# A minibinder against a response regulator receiver protein

The starting design is a helical minibinder of 70 residues that rests its second and third helices against a response regulator receiver protein from the Parcubacteria group. All structures and binding changes described here are computational predictions, not observations.

Target sequence: MMKKILIVEDEQSLLKLLELNFKSSGYEVFKAINGEEAFAVAMREQPNLILLDILLPGESGINVLERLKKNEKTKAIPVVMLTNFNEPERIEQARKKGAVDYLVKSSNDPSTVLEKVKKYLEEE

Starting binder sequence: SDEEEDERIEKIARKRFRELTEDLGVSEEEFEFLFGNFSGDSQFVVNTIRRTKDPELYNEGKKSLRKMLQ

In silico complex, binder last:
Amino acid sequence: MMKKILIVEDEQSLLKLLELNFKSSGYEVFKAINGEEAFAVAMREQPNLILLDILLPGESGINVLERLKKNEKTKAIPVVMLTNFNEPERIEQARKKGAVDYLVKSSNDPSTVLEKVKKYLEEE
Amino acid sequence: SDEEEDERIEKIARKRFRELTEDLGVSEEEFEFLFGNFSGDSQFVVNTIRRTKDPELYNEGKKSLRKMLQ
């Protein structure tokens, strides 16, 4: 059964690069550009992993993370932050609110992101 | 001082970003735009172009970089 990934990112260029890499590696990719869309897609499609940016229009990705982890239907979905912020306090905040990992965009590309999150996709 | 350390870190990051982008044919103005306005996102795209062995990702990365410069 094909694993499903939701990518929450408002920059279309990054979305396309991530989508292309994950699709070519055998994953089904869903996309959202803000928190409201991210929550709706997560509820509807039940992805196996969510990649989530902190800087989103309207609502911080940290707040989206919190909402996902408080909802019975989405709280079990692993959420990995993929963002420009690298401050230790933000990393710790994301972990306390339930993110399973935190990836900094400037240190990564689509292939390294895939390598680092594959462990959250391989079981069951 | 914190200001002196921040300036040193920025100088190192700018040098590394310039090295990564030197083969891409960007002007000085384009460089400053990429580094200053979208540095994390721009770096992700540049990383893709420089590191990928997949021709489709390479081509899409170059396309994405040009789009960011518009």

On the binder's second helix, Phe44 sits among target Leu14, Leu18, Pro110, Val113 and their neighbours. Binder Asp41 forms a salt bridge with target Lys105, binder Asn47 hydrogen-bonds to the backbone of a target loop, and binder Arg51 pairs with target Asp109. The third helix lays Leu57 and Glu60 along the target helix bearing Leu17 and Leu20. Each mutant is compared with its parent, the best design so far.

## D41Y+T48L

The D41Y+T48L mutant is predicted to engage the target less strongly than the parent does. In the parent, Asp41 bonds to target Asn84 and Lys105, while Thr48 lies against target Leu17 and Pro110. Tyrosine gives up the charge needed for the salt bridge, and both mutations add bulk. The mutant cannot be placed reliably on the target, and either change could be responsible.

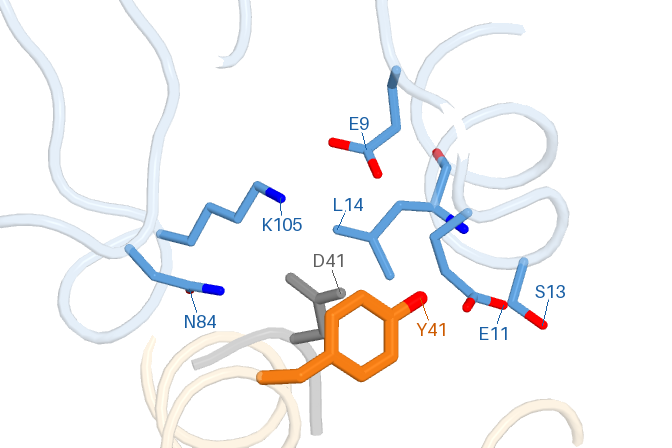
D41Y overlaid on the parent's pose, with the old side chain gray, the new one orange, and target Glu9, Glu11, Ser13, Leu14, Asn84 and Lys105 blue. The close-ups each come from a single predicted structure, whose polar contacts are dashed; some don't hold up in repeat predictions, and the text doesn't count them.

## N47T

Predicted affinity following N47T turns out lower. The amide of binder Asn47 hydrogen-bonds to the backbone of target Ser106 and Asn108. Threonine is also polar, but it is shorter and branched, and probably cannot reach the same partners. The mutant's pose is too uncertain to confirm this.

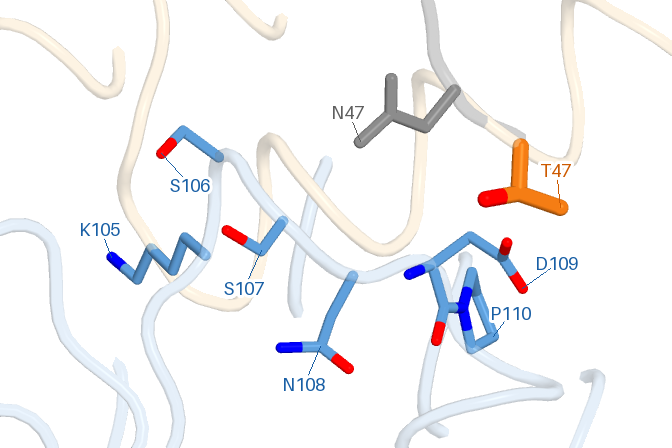
N47T overlaid on the parent's pose, beside target residues Lys105 through Pro110.

## F44W

F44W on the binder sends modelled binding down relative to the parent. Binder Phe44 fills a pocket formed by target Leu14, Leu18, Lys105, Asn108, Asp109, Pro110 and Val113. No dependable pose emerges with tryptophan, whose larger ring system plausibly fits this space poorly.

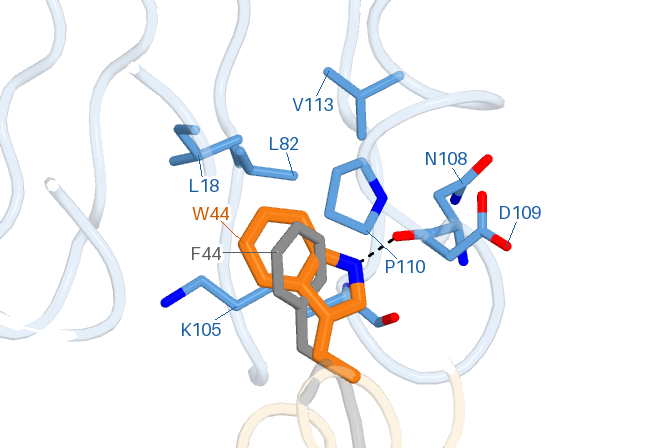
F44W with target residues including Leu18, Leu82, Pro110 and Val113.

## E22K+S39M

Following E22K+S39M, the binder is expected to bind the target much more tightly. Neither binder position, 22 in a loop or 39 in the second helix, touches the target consistently before or after, and binder Phe44 even loses contact with target Val113. The contacts do not explain the gain, and neither mutation can be credited separately. Both are carried forward in the new parent.

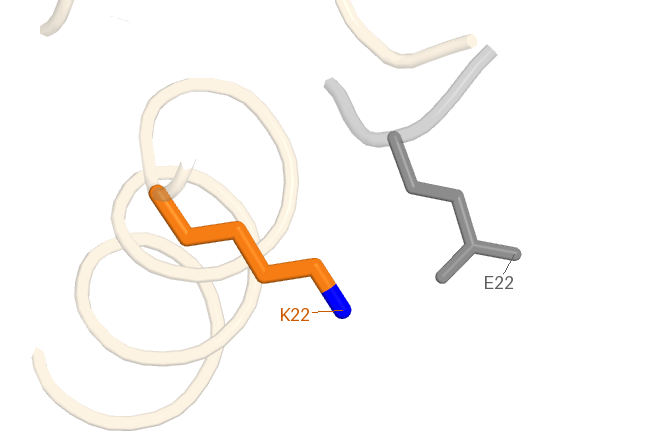
E22K, with the old binder overlaid on the new pose and no target residue near enough to draw.

## F44I+N47Y

For the F44I+N47Y mutant, the computed strength of binding shrinks sharply. Isoleucine removes the broad ring that lies between target Leu14 and Pro110, and tyrosine removes the amide that holds the backbone of target Ser106 and Asn108. Either loss could matter, and the new arrangement is unresolved.

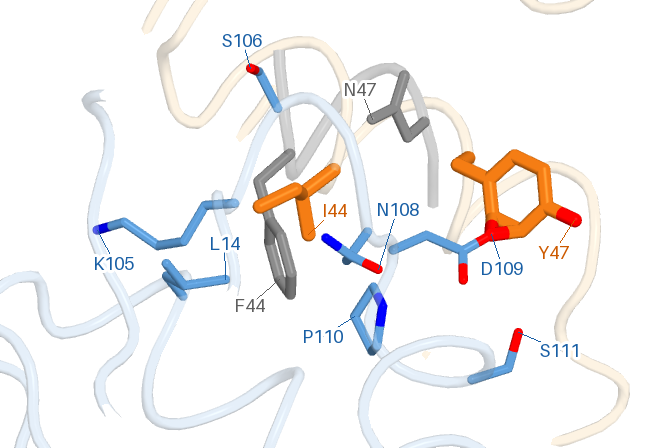
F44I+N47Y with target residues including Leu14, Ser106, Asn108 and Pro110.

## F44V+R51W

The F44V+R51W mutant is predicted to engage the target far less strongly than the parent does. Valine is probably too small for the pocket that binder Phe44 occupies, and tryptophan cannot replace the salt bridge from binder Arg51 to target Asp109. Without a trustworthy pose, both explanations remain inferences.

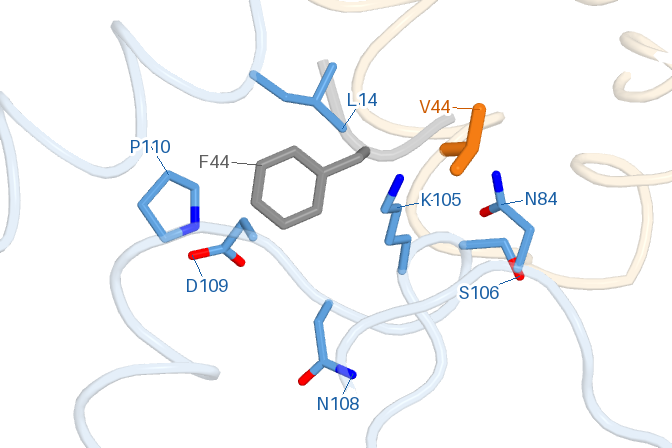
F44V overlaid on the parent's pose, with target residues including Leu14, Lys105 and Pro110.

## D41S

Modelled affinity following D41S turns out much lower. Binder Ser41 still touches target Leu14 and hydrogen-bonds to target Asn84, now through a backbone bond as well. It also avoids placing a negative charge near target Glu9 and Glu11. However, the salt bridge to target Lys105 is gone, which suggests that this pairing is worth more than the nearby repulsion costs.

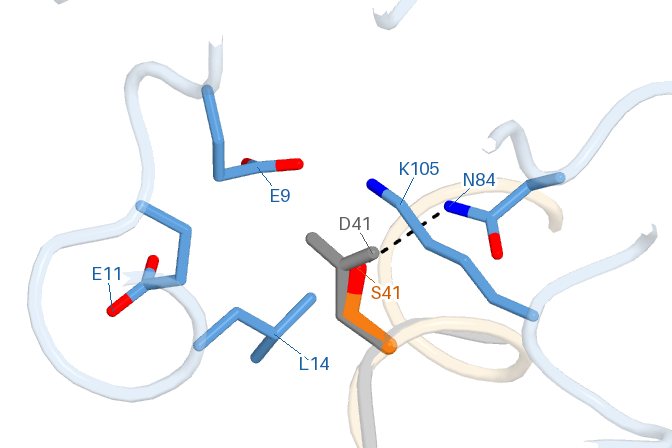
D41S with target Glu9, Glu11, Leu14, Asn84 and Lys105.

## N37H+E60A

N37H+E60A takes predicted binding far below that of the parent. Binder His37 keeps the asparagine's contact with target Leu55 and its backbone hydrogen bond with target Asn84, but loses the side-chain bond to that residue. Binder Glu60 lies across target Lys16, Leu17 and Leu20, whereas alanine only grazes the leucines. Binder Val45 also parts from target Leu17. Lost bonding and thinner packing may both contribute.

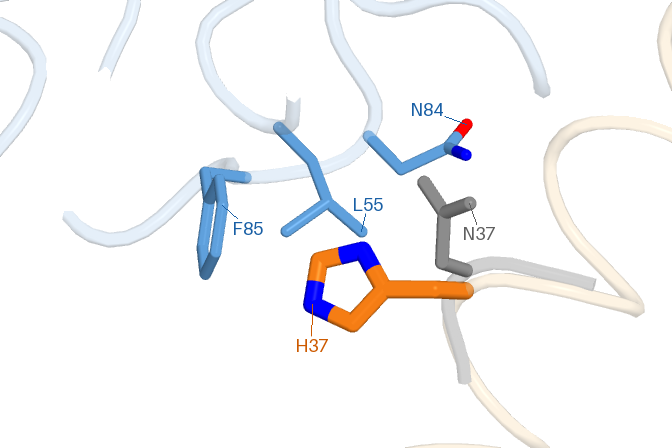
N37H with target Leu55, Asn84 and Phe85.

## N47T+E56D

Following N47T+E56D, the binder is expected to hold the target much less tightly. Threonine again removes the amide that bonds to the target loop, a change already unfavorable alone. Shortening binder Glu56 may also cost its contact with target Leu20, although the mutant's placement is too doubtful to tell.

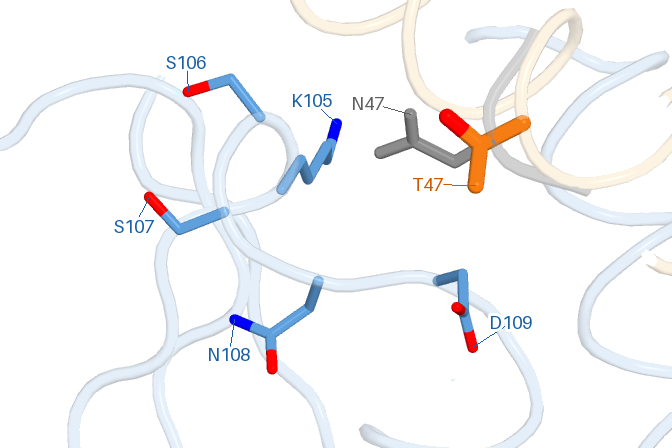
N47T with target residues Lys105 through Asp109.

## D41K+R51N

For the D41K+R51N mutant, predicted binding strength falls steeply. Binder Lys41 might suit target Glu9 and Glu11, but it carries the same charge as target Lys105, the aspartate's partner. Neutral Asn51 on the binder likewise cannot form a salt bridge with target Asp109. Lost charge pairing is a likely cause, though no reliable complex emerges.

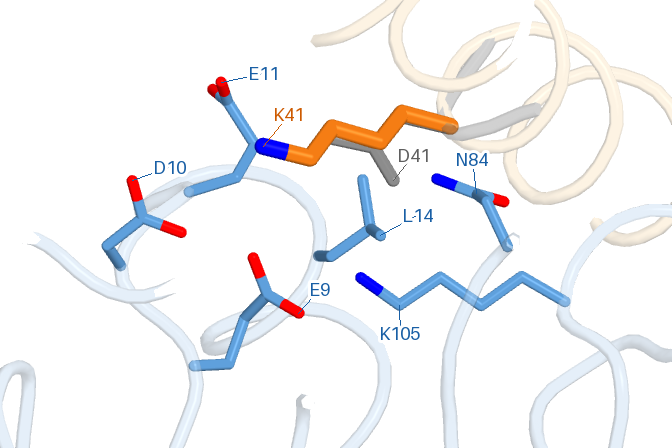
D41K with target Glu9, Asp10, Glu11, Leu14, Asn84 and Lys105.

## Q43M+L57Y

The Q43M+L57Y mutant is computed to engage the target far less strongly than the parent does. Binder Met43 rests on target Ser106, as glutamine does. Binder Tyr57 retains target Leu20 and Asn21 but loses the leucine's contact with target Leu17. Packing also lapses between binder Arg51 and target Asp109, and between binder Glu56 and target Leu20. The bulky tyrosine may unsettle the fit, but this pair does not isolate its effect.

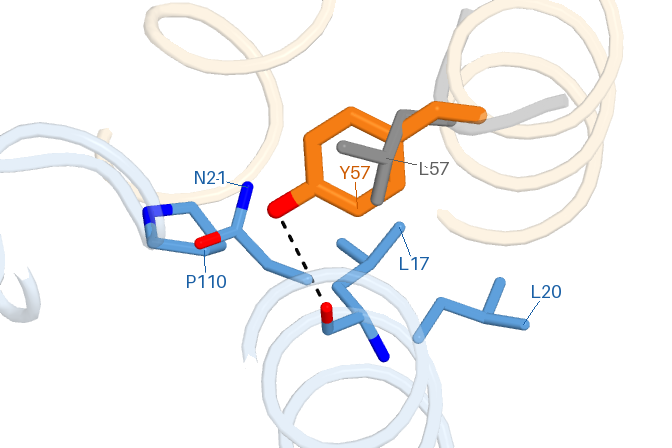
L57Y with target Leu17, Leu20, Asn21 and Pro110.

## S64L

Predicted affinity following S64L turns out essentially unchanged. Binder Ser64 only brushes target Ser13 and Leu17, while leucine settles against both and against target Lys16. Elsewhere, binder Phe44 regains target Val113 and binder Phe33 loses target Leu55. The added packing brings no evident net benefit, and the parent stays.

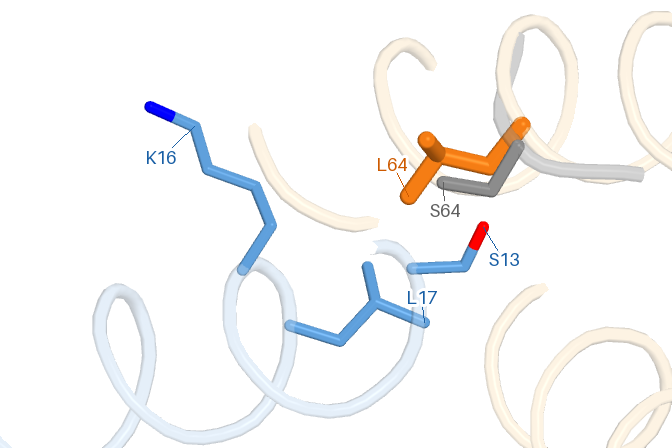
S64L with target Ser13, Lys16 and Leu17.

## D54N

D54N on the binder moves modelled binding up relative to the parent. This loop residue makes only glancing contact with target Ser24, whether as acid or amide. Binder Arg51, however, gains a hydrogen bond to the backbone of target Ser107, so removing the charge may help indirectly. D54N is carried forward.

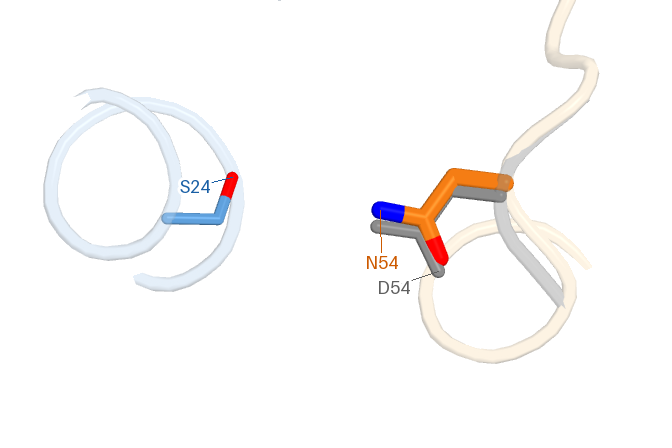
D54N with target Ser24.

## R51L+L57F

Following R51L+L57F, the binder is expected to bind much less tightly. Leucine can supply neither the salt bridge from binder Arg51 to target Asp109 nor its hydrogen bond to target Ser107. Phenylalanine adds a rigid ring where binder Leu57 fits against target Leu17, Leu20 and Asn21. The pose is uncertain, and the two effects cannot be separated.

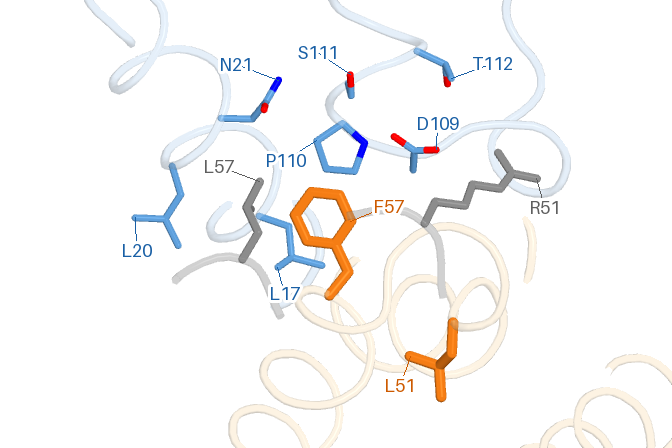
R51L+L57F overlaid on the parent's pose, with target residues including Leu17, Leu20, Asn21 and Asp109.

## Q43M+K67E

For the Q43M+K67E mutant, the computed strength of binding grows. Binder position 43 touches target Ser106 before and after, and binder position 67 has no lasting target contact in either form, so the contacts leave the gain unexplained. Both mutations join the parent. Since Met43 is tolerated here, L57Y becomes the likelier cause of the loss with Q43M+L57Y.

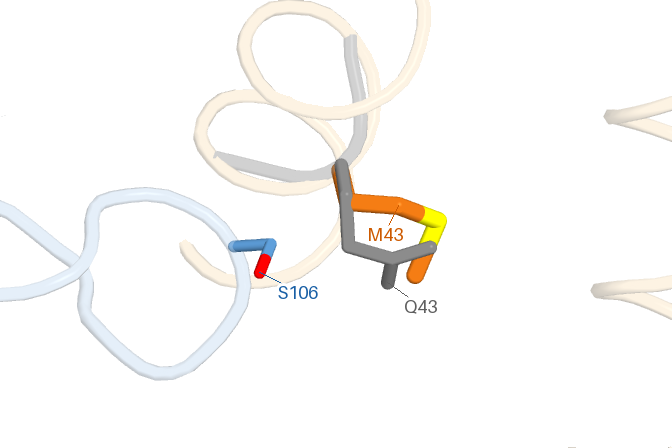
Q43M with target Ser106.

## F44Y+S64L

The F44Y+S64L mutant is predicted to engage the target far less strongly than the parent does. S64L alone makes little difference in an earlier parent, which points toward F44Y. Tyrosine would bring a hydroxyl into the pocket lined by target Leu14, Leu18 and Val113, perhaps with no bonding partner. The model offers no secure pose in which to check this.

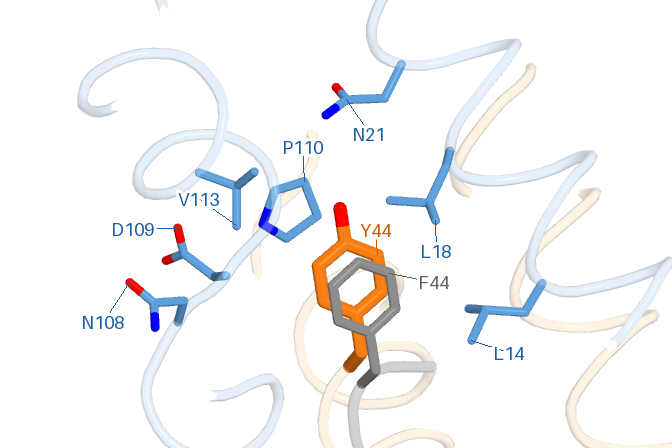
F44Y with target residues including Leu14, Leu18, Asn21, Pro110 and Val113.

## D41E

Modelled affinity following D41E turns out much lower. Binder Glu41 keeps the salt bridge to target Lys105 but loses the hydrogen bond to target Asn84. Its longer side chain also brings the charge near target Asp10 and Asp53, in addition to Glu9 and Glu11. A negative charge is apparently not enough, since its position within this acidic patch seems to matter too.

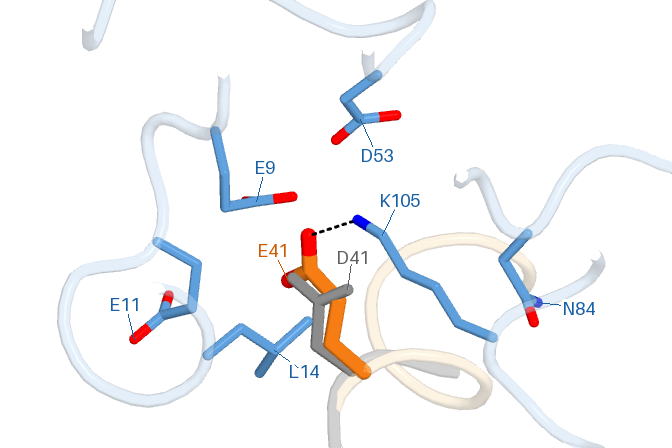
D41E with target Glu9, Glu11, Leu14, Asp53, Asn84 and Lys105.

## E60R

E60R on the binder sends predicted binding sharply down. Arginine preserves the packing against target Lys16, Leu17 and Leu20 but sets a positive charge beside that lysine, and binder Leu57 loses target Leu17. These costs appear to outweigh new hydrogen bonds from binder Ser64 and Glu67 to target Ser13, and the eased repulsion between binder Asp41 and target Glu11.

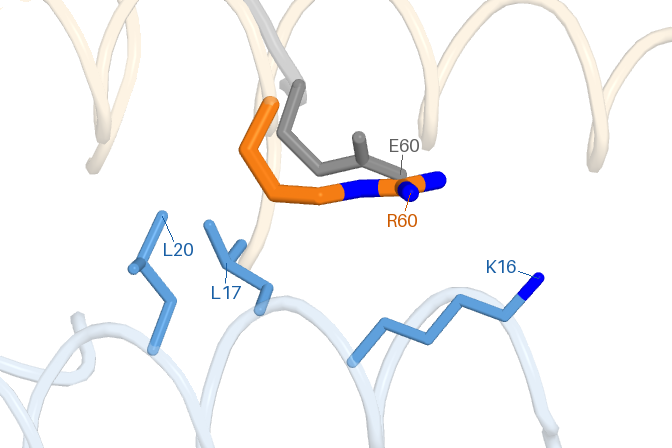
E60R with target Lys16, Leu17 and Leu20.

## D41L+N47T

Following D41L+N47T, the binder is expected to hold the target much less tightly. Leucine resembles aspartate in shape but cannot make its polar bonds to target Asn84 and Lys105, and threonine removes the amide that meets the target loop. The mutant has no well-defined placement, but the result agrees with the single mutations at both positions.

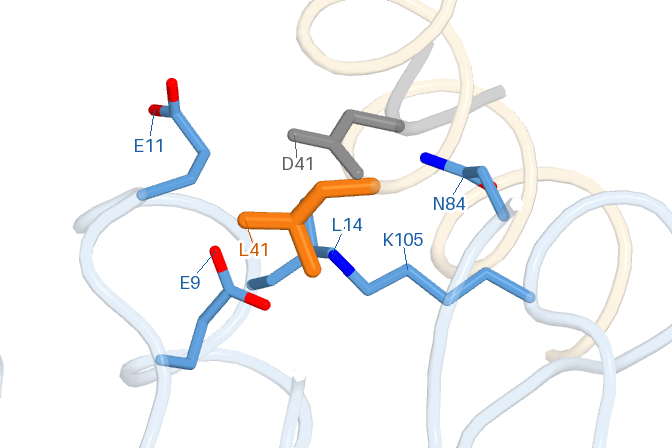
D41L overlaid on the parent's pose, with target Glu9, Glu11, Leu14, Asn84 and Lys105.

## The final design and what the target wants

The best design is E22K+S39M+Q43M+D54N+K67E. It has a confidently modelled interface and is predicted to bind far better than the starting design.

Final binder sequence: SDEEEDERIEKIARKRFRELTKDLGVSEEEFEFLFGNFMGDSMFVVNTIRRTKNPELYNEGKKSLREMLQ

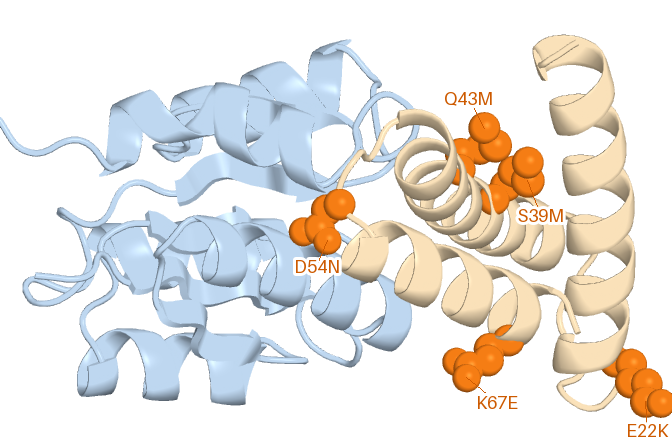
The final complex, with the target pale blue, the binder pale orange and the side chains that differ from the start as orange spheres.

The predictions favor keeping the centre of the binder's second helix intact. Position 44 suits phenylalanine, a nonpolar ring that fills the pocket between target Leu14 and Pro110. Position 41 suits aspartate, a short acid that reaches both Lys105 and Asn84 on the target. Position 47 suits asparagine, whose amide meets the target loop's backbone.

Around this centre, the predictions favor binder Arg51 opposite target Asp109, binder Asn37 beside target Asn84, and binder Thr48 and Leu57 against target Leu17, although this evidence comes only from paired mutations. Binder position 60 appears to prefer a long side chain without positive charge beside target Lys16.

The changes to avoid are resizing the central side chains, removing their polar bonds and breaking the salt bridges. Even conservative swaps such as D41E and F44W lower predicted binding. The gains all come from positions with little or no direct target contact, for reasons the contacts largely leave open.